# A nanobody against a helix of HPr

A glutamine on a helix lay at the centre of this site, within reach of all three CDR loops of the nanobody. On one side of it ran a flat stretch rich in alanine, and on the other stood two acidic side chains. The target was the phosphocarrier protein HPr from Roseimaritima. Nothing was measured in a lab: every structure and every outcome came from computation.

Target sequence: MSTTPLCFTVIVRNPKGLHLRAINTLVEAAGQFEATILLQKDSEQADCASVFSLMTLGAEQGTELTVTVDGVDAALAAAAIQQLFEDGFYELEEA

Starting nanobody (VHH): QVQLQESGGGLVQAGGSLRLSCAASGNTYLARARGWYRQAPGKEREFVAAITELGSAFYADSVKGRFTISRDNAKNTVYLQMNSLKPEDTAVYYCASILGGYWGQGTQVTVSS

Co-folded model of the target and the binder:
């Protein structure tokens, strides 16, 4: 049973951007879902299943990314991913 | 530890409306993103809707256009407004954290034809 992919926009809020620790957090969360989760920055696309793919984006603080989520649990996955970006990968309240 | 408490369930005729509430207490940071699931007799628990701390909402296809999830952060409470209810919406509705694995005890919603 296929579903229509969800598409929404997130902003990188944490000061260090999408660096290795943030990427590992994202990959671990994405791995809990069956859905395929893709991030797009301009013309560059990365799969949230791959640390190396995500590293190629070079997304720094303030970067706007388009998220595409496709799968049977896409709505649940999308909510989880949106919350992680809102939390800045738990790096916003470390002062 | 966070505690989630559902309320607002009950019996309603088809076409009617109900509003469910999910109040969080304790370490509410652990349940900032919350959602609703439901389980009808003899069926698996299914996702209904979720909302992030900042208010982004996501819905299962079966409830889009009929249900609205919202939140009042001052009260640490998430709401599910259920309109145009159908007998097929009859289930126990559970509030849960999206990222923490915390669950409420459930509230029964029964929609009669």

Residues were numbered sequentially along each chain, not by an antibody scheme. At the start, the binder's F47, F58, I98 and L99 covered nonpolar target residues, including A75, L76, A79 and A80. The binder's R32, T52 and L54 met the target's acidic pair, E86 and D87, beside the central glutamine, Q83. Each mutant carried one or two swaps in the binder and was compared with the baseline, the best design up to that point.

## CDR2 and its neighbours along the helix

The first mutant was A33S/F58Y. In CDR1, A33 had rested on target Q83, while F58 in CDR2 had spread across target F8, A75, A78, A79 and Q82. The pair came out behind in the prediction. S33 still touched Q83, and Y58 gained a hydrogen bond to Q82 but lost F8. Serine's hydroxyl may have been a poor match for the nearby alanines, although this mutant alone could not separate the two swaps.

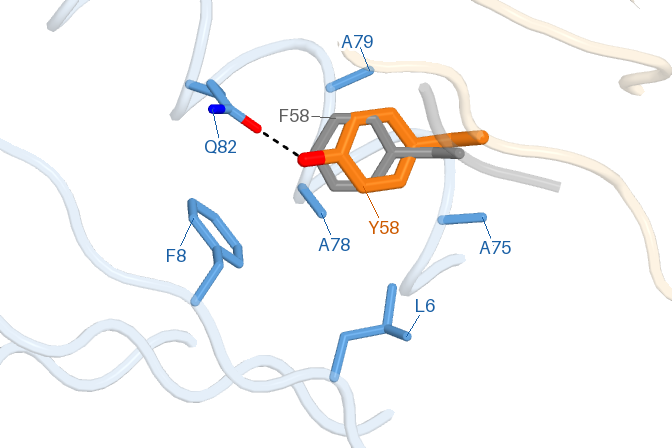
F58Y is shown with the old side chain in gray, the new one in orange, and target residues including F8, A75 and Q82 in blue. Throughout, dashed lines are the polar contacts of just the one model drawn; some don't hold up in repeat predictions, and the text doesn't count them.

L54P/F58R replaced the same ring along with L54, which had leaned on target E86 and hydrogen-bonded to it through the backbone. The prediction put this mutant far behind, with no reliable placement on the target. Either swap could have been responsible, since proline restricts the backbone and lacks an amide hydrogen, while arginine would bring a charge to a largely nonpolar patch.

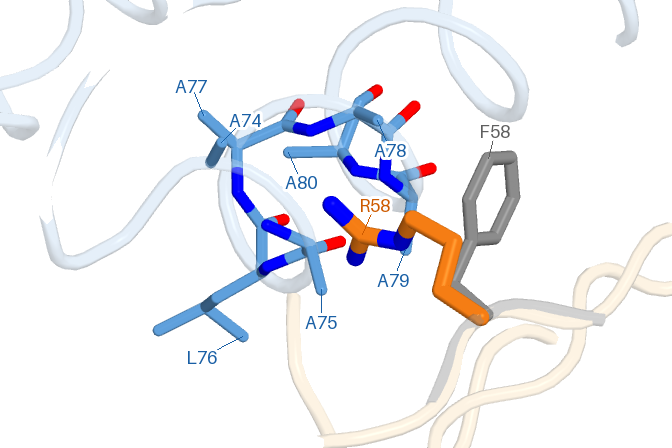
F58R is laid onto the earlier design's pose, beside target residues A74 through A80.

T52N/L54Y changed both residues that held target E86. T52 had hydrogen-bonded to that glutamate and also touched target Q82 and Q83. This mutant came out far behind, and its modelled position was too uncertain to read contacts from. Trading a compact, branched threonine for an amide, with a larger ring close by, may have disturbed the fit of the loop.

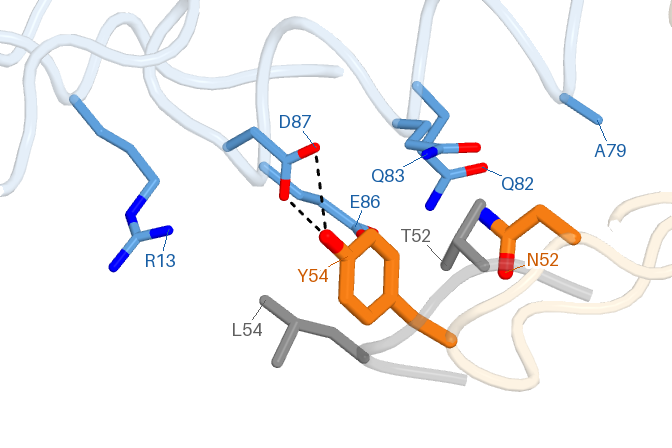
T52N and L54Y appear near target R13, Q82, Q83 and E86.

L54Y was then made alone, exchanging the leucine on target E86 while keeping T52. It too fell far behind in the prediction and had no dependable pose. The tyrosine was therefore enough to cause a large loss, perhaps because its long, rigid ring could not fit where leucine had. The effect of T52N remained unknown.

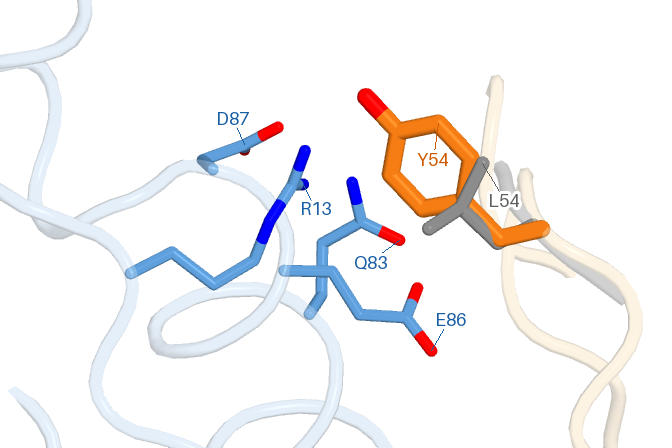
L54Y is drawn with target R13, Q83, E86 and D87.

In R32I/L54I, isoleucine replaced both the leucine on target E86 and the CDR1 arginine that had formed a salt bridge with target D87. The result was far behind the baseline, and no trustworthy complex emerged. Isoleucine could not supply the charge at position 32, and its branch next to the backbone may also have been awkward at position 54.

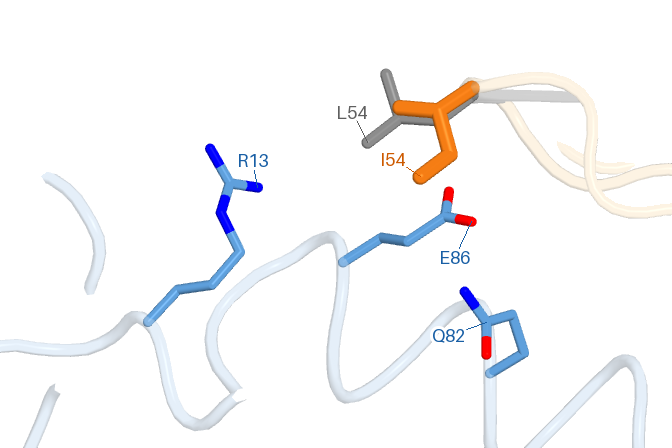
L54I is shown beside target R13, Q82 and E86.

## The alanine face of the helix

A33L/F58Y enlarged the alanine on target Q83 and added a hydroxyl to the ring lying between target F8 and Q82. This mutant came out ahead in the prediction, and both swaps entered the baseline. L33 reached target A79 and A80 as well as Q83, while the binder's I98 gave up A80. Y58 lost F8, kept the alanines and hydrogen-bonded to Q82.

The only difference from A33S/F58Y lay at position 33, so leucine was preferred to serine there. The likely reason was that target alanines project very little, leaving room that a longer nonpolar side chain could fill. Whether F58Y helped in itself was not established.

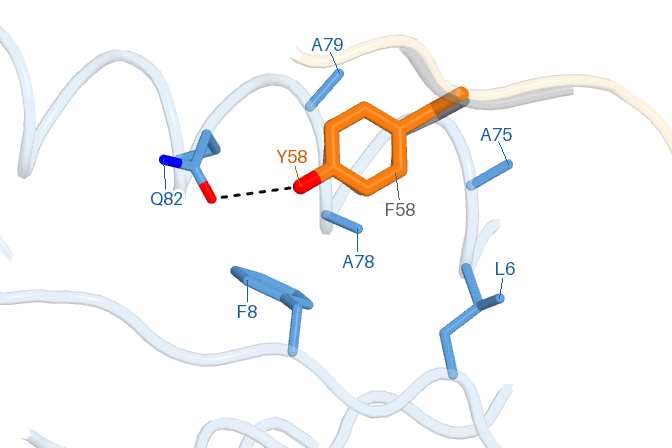
F58Y appears with target F8, A75, A78, A79 and Q82.

Y58L put a leucine in place of the new tyrosine, which had covered target A75, A78 and A79 and bonded to Q82. In the prediction it landed far behind, without a credible docked position. Nonpolar character alone seemed insufficient here, probably because a flat ring covers a shallow surface better than a short, forked chain.

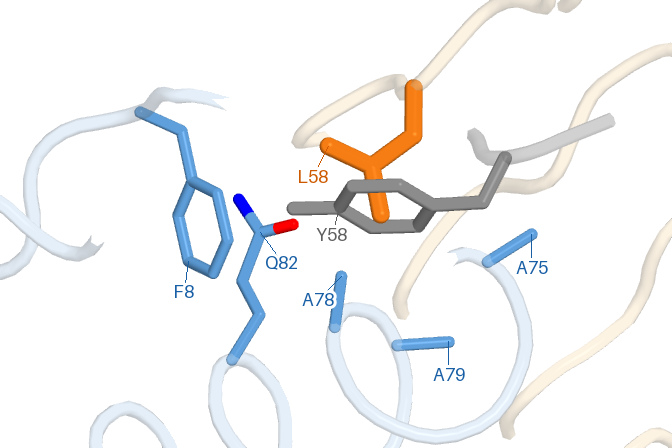
Y58L is drawn among target F8, A75, A78, A79 and Q82.

R32K/Y58V shortened the same tyrosine on the alanine face and exchanged the arginine paired with target D87 for lysine. It came out far behind. K32 preserved the salt bridge, but V58 only grazed target A75 and A79. The binder also lost the backbone bond from L54 to target E86 and the contact from S56 to target Q82. This pattern suggested that the ring had helped seat all of CDR2, though a cost from lysine could not be excluded.

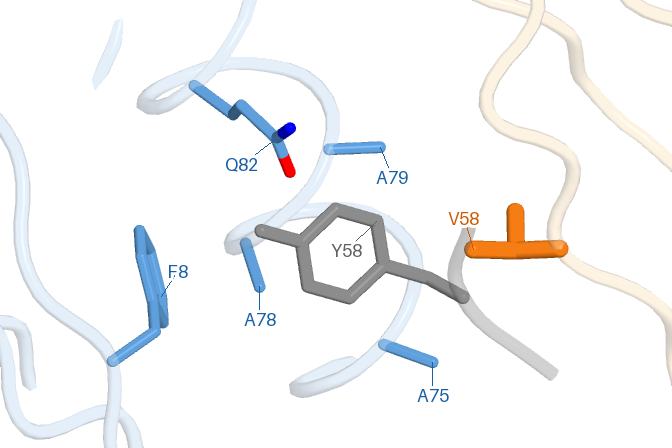
Y58V is shown with target residues including A75, A79 and Q82.

Next came L33M/T52G. L33 had lain against target A79, A80 and Q83, and T52 against target Q82, Q83 and E86. The mutant finished far behind in the prediction and could not be placed with any certainty. Glycine removed threonine's side chain and may have loosened the loop, while the more flexible methionine may have filled leucine's space less well.

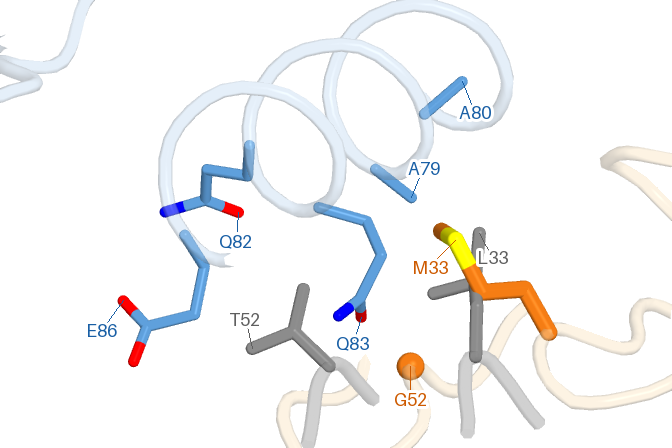
L33M and T52G appear beside target A79, A80, Q82, Q83 and E86.

The single swap L33F set an aromatic ring where leucine had met target A79, A80 and Q83. It came out far behind, leaving the arrangement of the complex unresolved. The space that accepted leucine was probably too tight, or differently shaped, for a rigid ring.

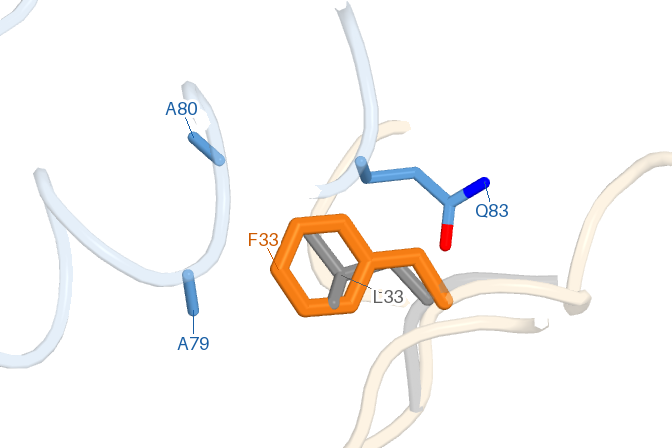
L33F is laid onto the earlier design's pose, next to target A79, A80 and Q83.

## The edge near target D87 and Y90

E53Y changed a CDR2 glutamate whose backbone had bonded to target Q83 and whose negative charge had sat close to target D87. The prediction placed it ahead, and it joined A33L and F58Y in the baseline. Y53 kept the backbone bond. Elsewhere, the binder's Y29 met target Y90 and L99 regained target L84, while Y58 lost its hydrogen bond to target Q82. Relief of repulsion between like charges was a plausible cause, possibly helped by the added packing.

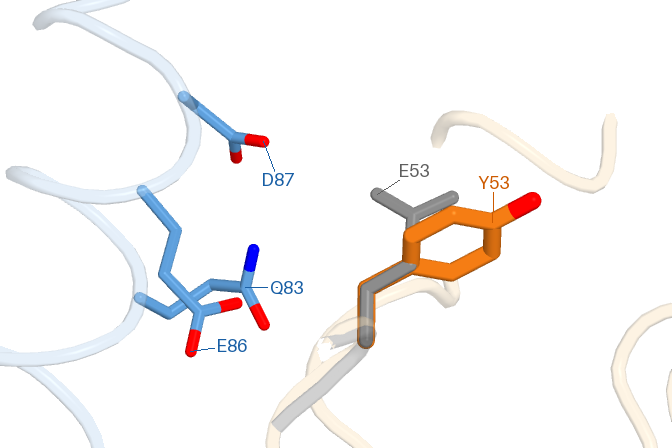
E53Y is drawn with target Q83, E86 and D87.

Y29F/R34M altered two CDR1 residues: Y29 had touched target Y90, whereas R34 had no consistent partner on the target. The mutant came out about level and was not carried forward. Neither new side chain made a lasting contact, which suggested that the meeting of the two tyrosines contributed little.

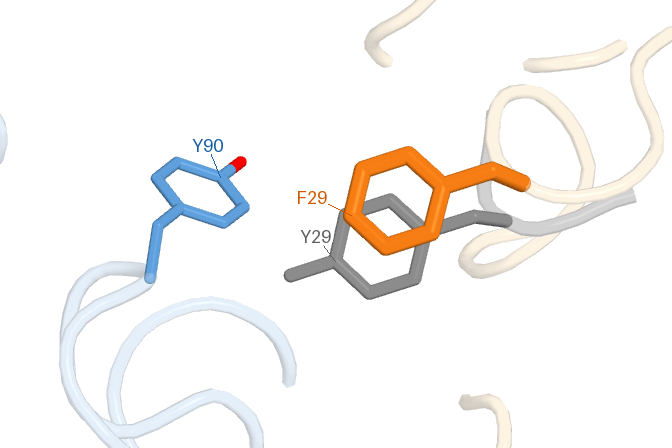
Y29F is shown with target Y90.

## The middle of the helix and its flanks

L33M/L99M turned two leucines into methionines. L33 had covered target A79, A80 and Q83, and L99 in CDR3 had covered target A80, Q83 and L84. The pair dropped far behind in the prediction. M33 kept the same partners, while M99 lost L84, reached target A29 and made a backbone hydrogen bond to target Q32. These contacts did not readily explain so large a loss, though leucine's compact shape may have mattered at either position.

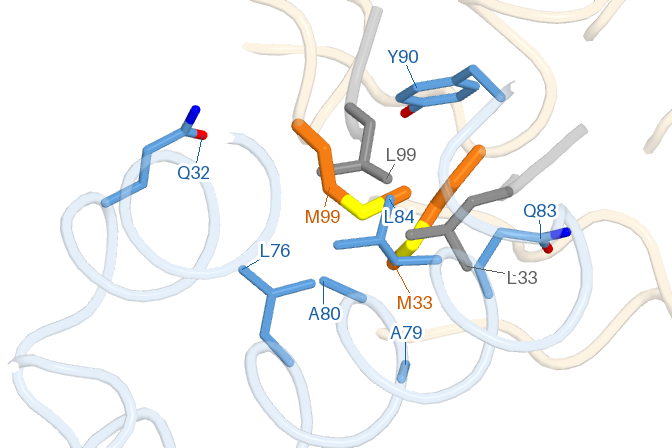
L99M and L33M appear with target residues including Q32, A79, A80, Q83 and L84.

L33Q/Y58M replaced the leucine over target A79, A80 and Q83, together with the ring over target A75, A78, A79 and Q82. It came out far behind, and no convincing pose was found. Burying a polar amide against alanines was probably costly, and methionine, like leucine and valine before it, offered no flat face at position 58.

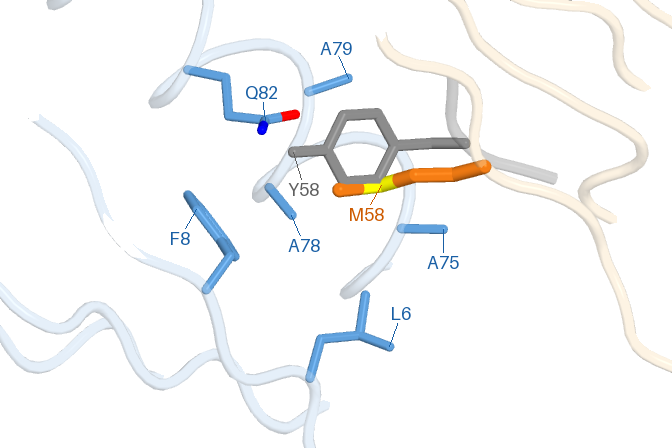
Y58M is drawn near target F8, A75, A78, A79 and Q82.

Y29F/Y53A exchanged the tyrosine that had touched target Y90 and the one whose backbone had bonded to target Q83. This mutant ended up behind the baseline. F29 again lacked a stable contact, while A53 made backbone bonds to both Q83 and E86 of the target. Because Y29F had been tolerated alongside R34M, Y53A was the likelier cause. Tyrosine at position 53 may thus have offered more than the absence of a charge, although the contacts did not show what.

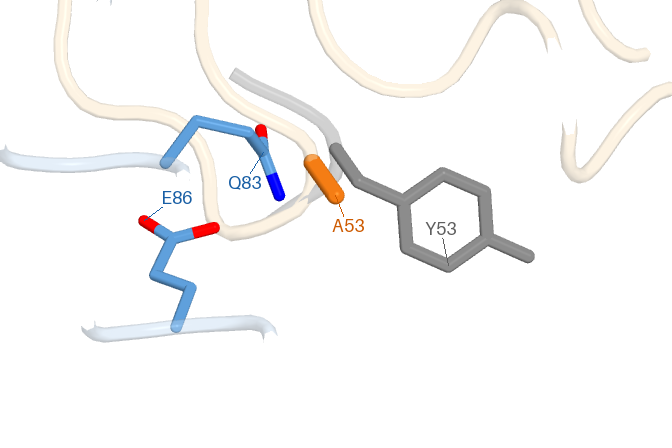
Y53A is shown beside target Q83 and E86.

S56Y enlarged a CDR2 serine that had rested on target Q82. The prediction left it roughly even with the baseline, so serine stayed. Y56 touched the same glutamine, and the binder's Y58 recovered its hydrogen bond to it. The position apparently had room for a ring but offered it no new partner.

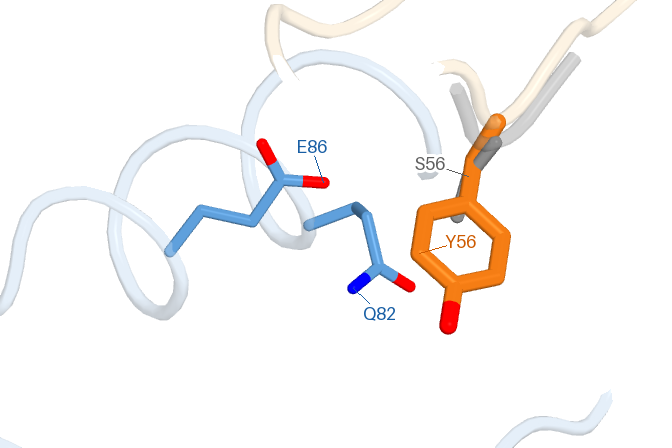
S56Y appears with target Q82 and E86.

R32L/Y59R removed the arginine bridged to target D87 and introduced another at Y59, which had only brushed target A75. The mutant came out far behind in the prediction. L32 scarcely reached target Q83 and D87, and R59 remained at the fringe of A75. The binder's Y29 lost target Y90, although Y58 bonded to target Q82. The missing salt bridge was the most likely cause, and a positive charge elsewhere did not appear to replace it.

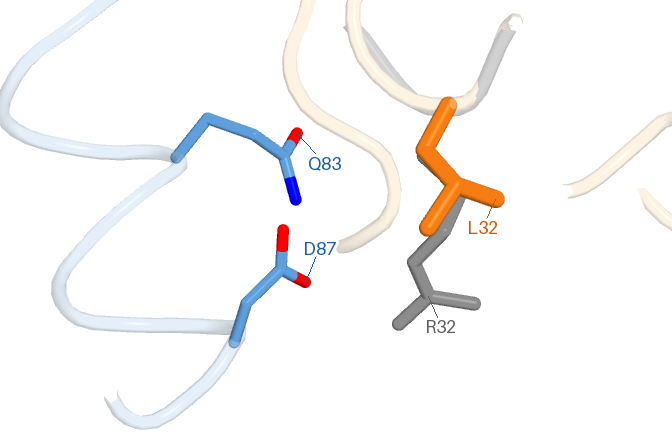
R32L is drawn next to target Q83 and D87.

L33T put a smaller, polar residue where leucine had spanned target A79, A80 and Q83. It trailed far behind the baseline. T33 kept A79 and Q83 and hydrogen-bonded to the latter, but no longer reached A80. The binder's T52 gained a contact with target A79, and Y58 a bond to target Q82. The added hydrogen bonds seemed to be worth less than leucine's nonpolar coverage.

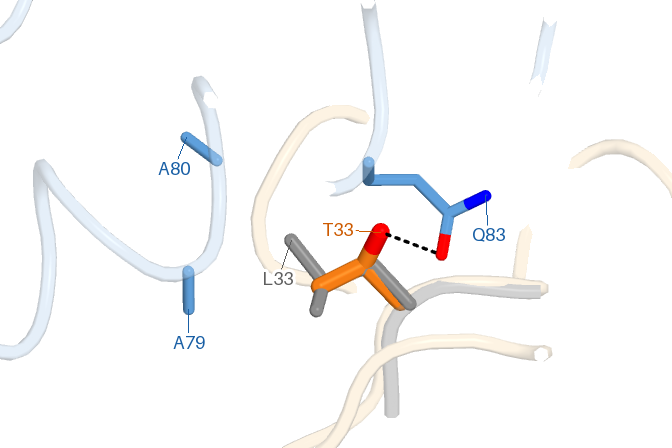
L33T is shown with target A79, A80 and Q83.

## The interface as a whole

The best design overall carried A33L/E53Y/F58Y. It came out far ahead of the starting nanobody in the prediction, and its interface was modelled with confidence.

Final sequence: QVQLQESGGGLVQAGGSLRLSCAASGNTYLARLRGWYRQAPGKEREFVAAITYLGSAYYADSVKGRFTISRDNAKNTVYLQMNSLKPEDTAVYYCASILGGYWGQGTQVTVSS

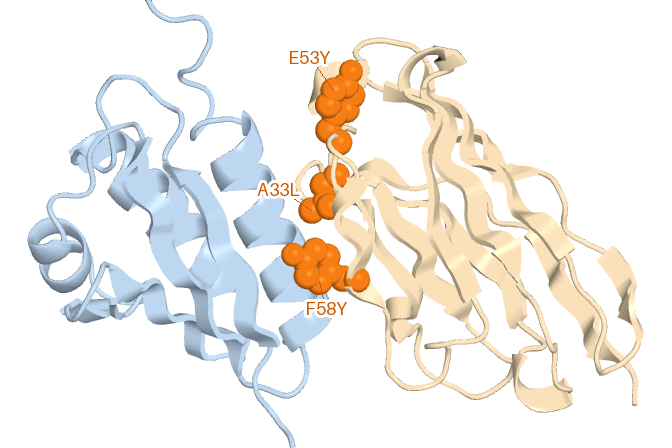
The whole final complex is shown with the target in pale blue, the binder in pale orange, and the side chains that differ from the start as orange spheres.

On the target's alanine face, the predictions favored closely fitted, largely nonpolar side chains. Binder position 33 did best with leucine over target A79, A80 and Q83, and both phenylalanine and threonine fell far short. Position 58 called for an aromatic ring across target A75, A78 and A79, whereas its hydrogen bond to Q82 came and went without tracking the outcome. The binder's F47, I98 and L99 completed this surface, though none was varied alone.

At the acidic end, the predictions favored a positive residue at binder position 32 facing target D87, and tyrosine over glutamate at position 53. They also supported keeping L54 against target E86, along with T52, which was changed only in pairs. Binder positions 29, 34 and 56 tolerated the swaps tried without gain. The predicted liabilities were a negative charge beside target D87, a bulky ring at position 33 or 54, a polar residue at 33, and the loss of the ring at 58.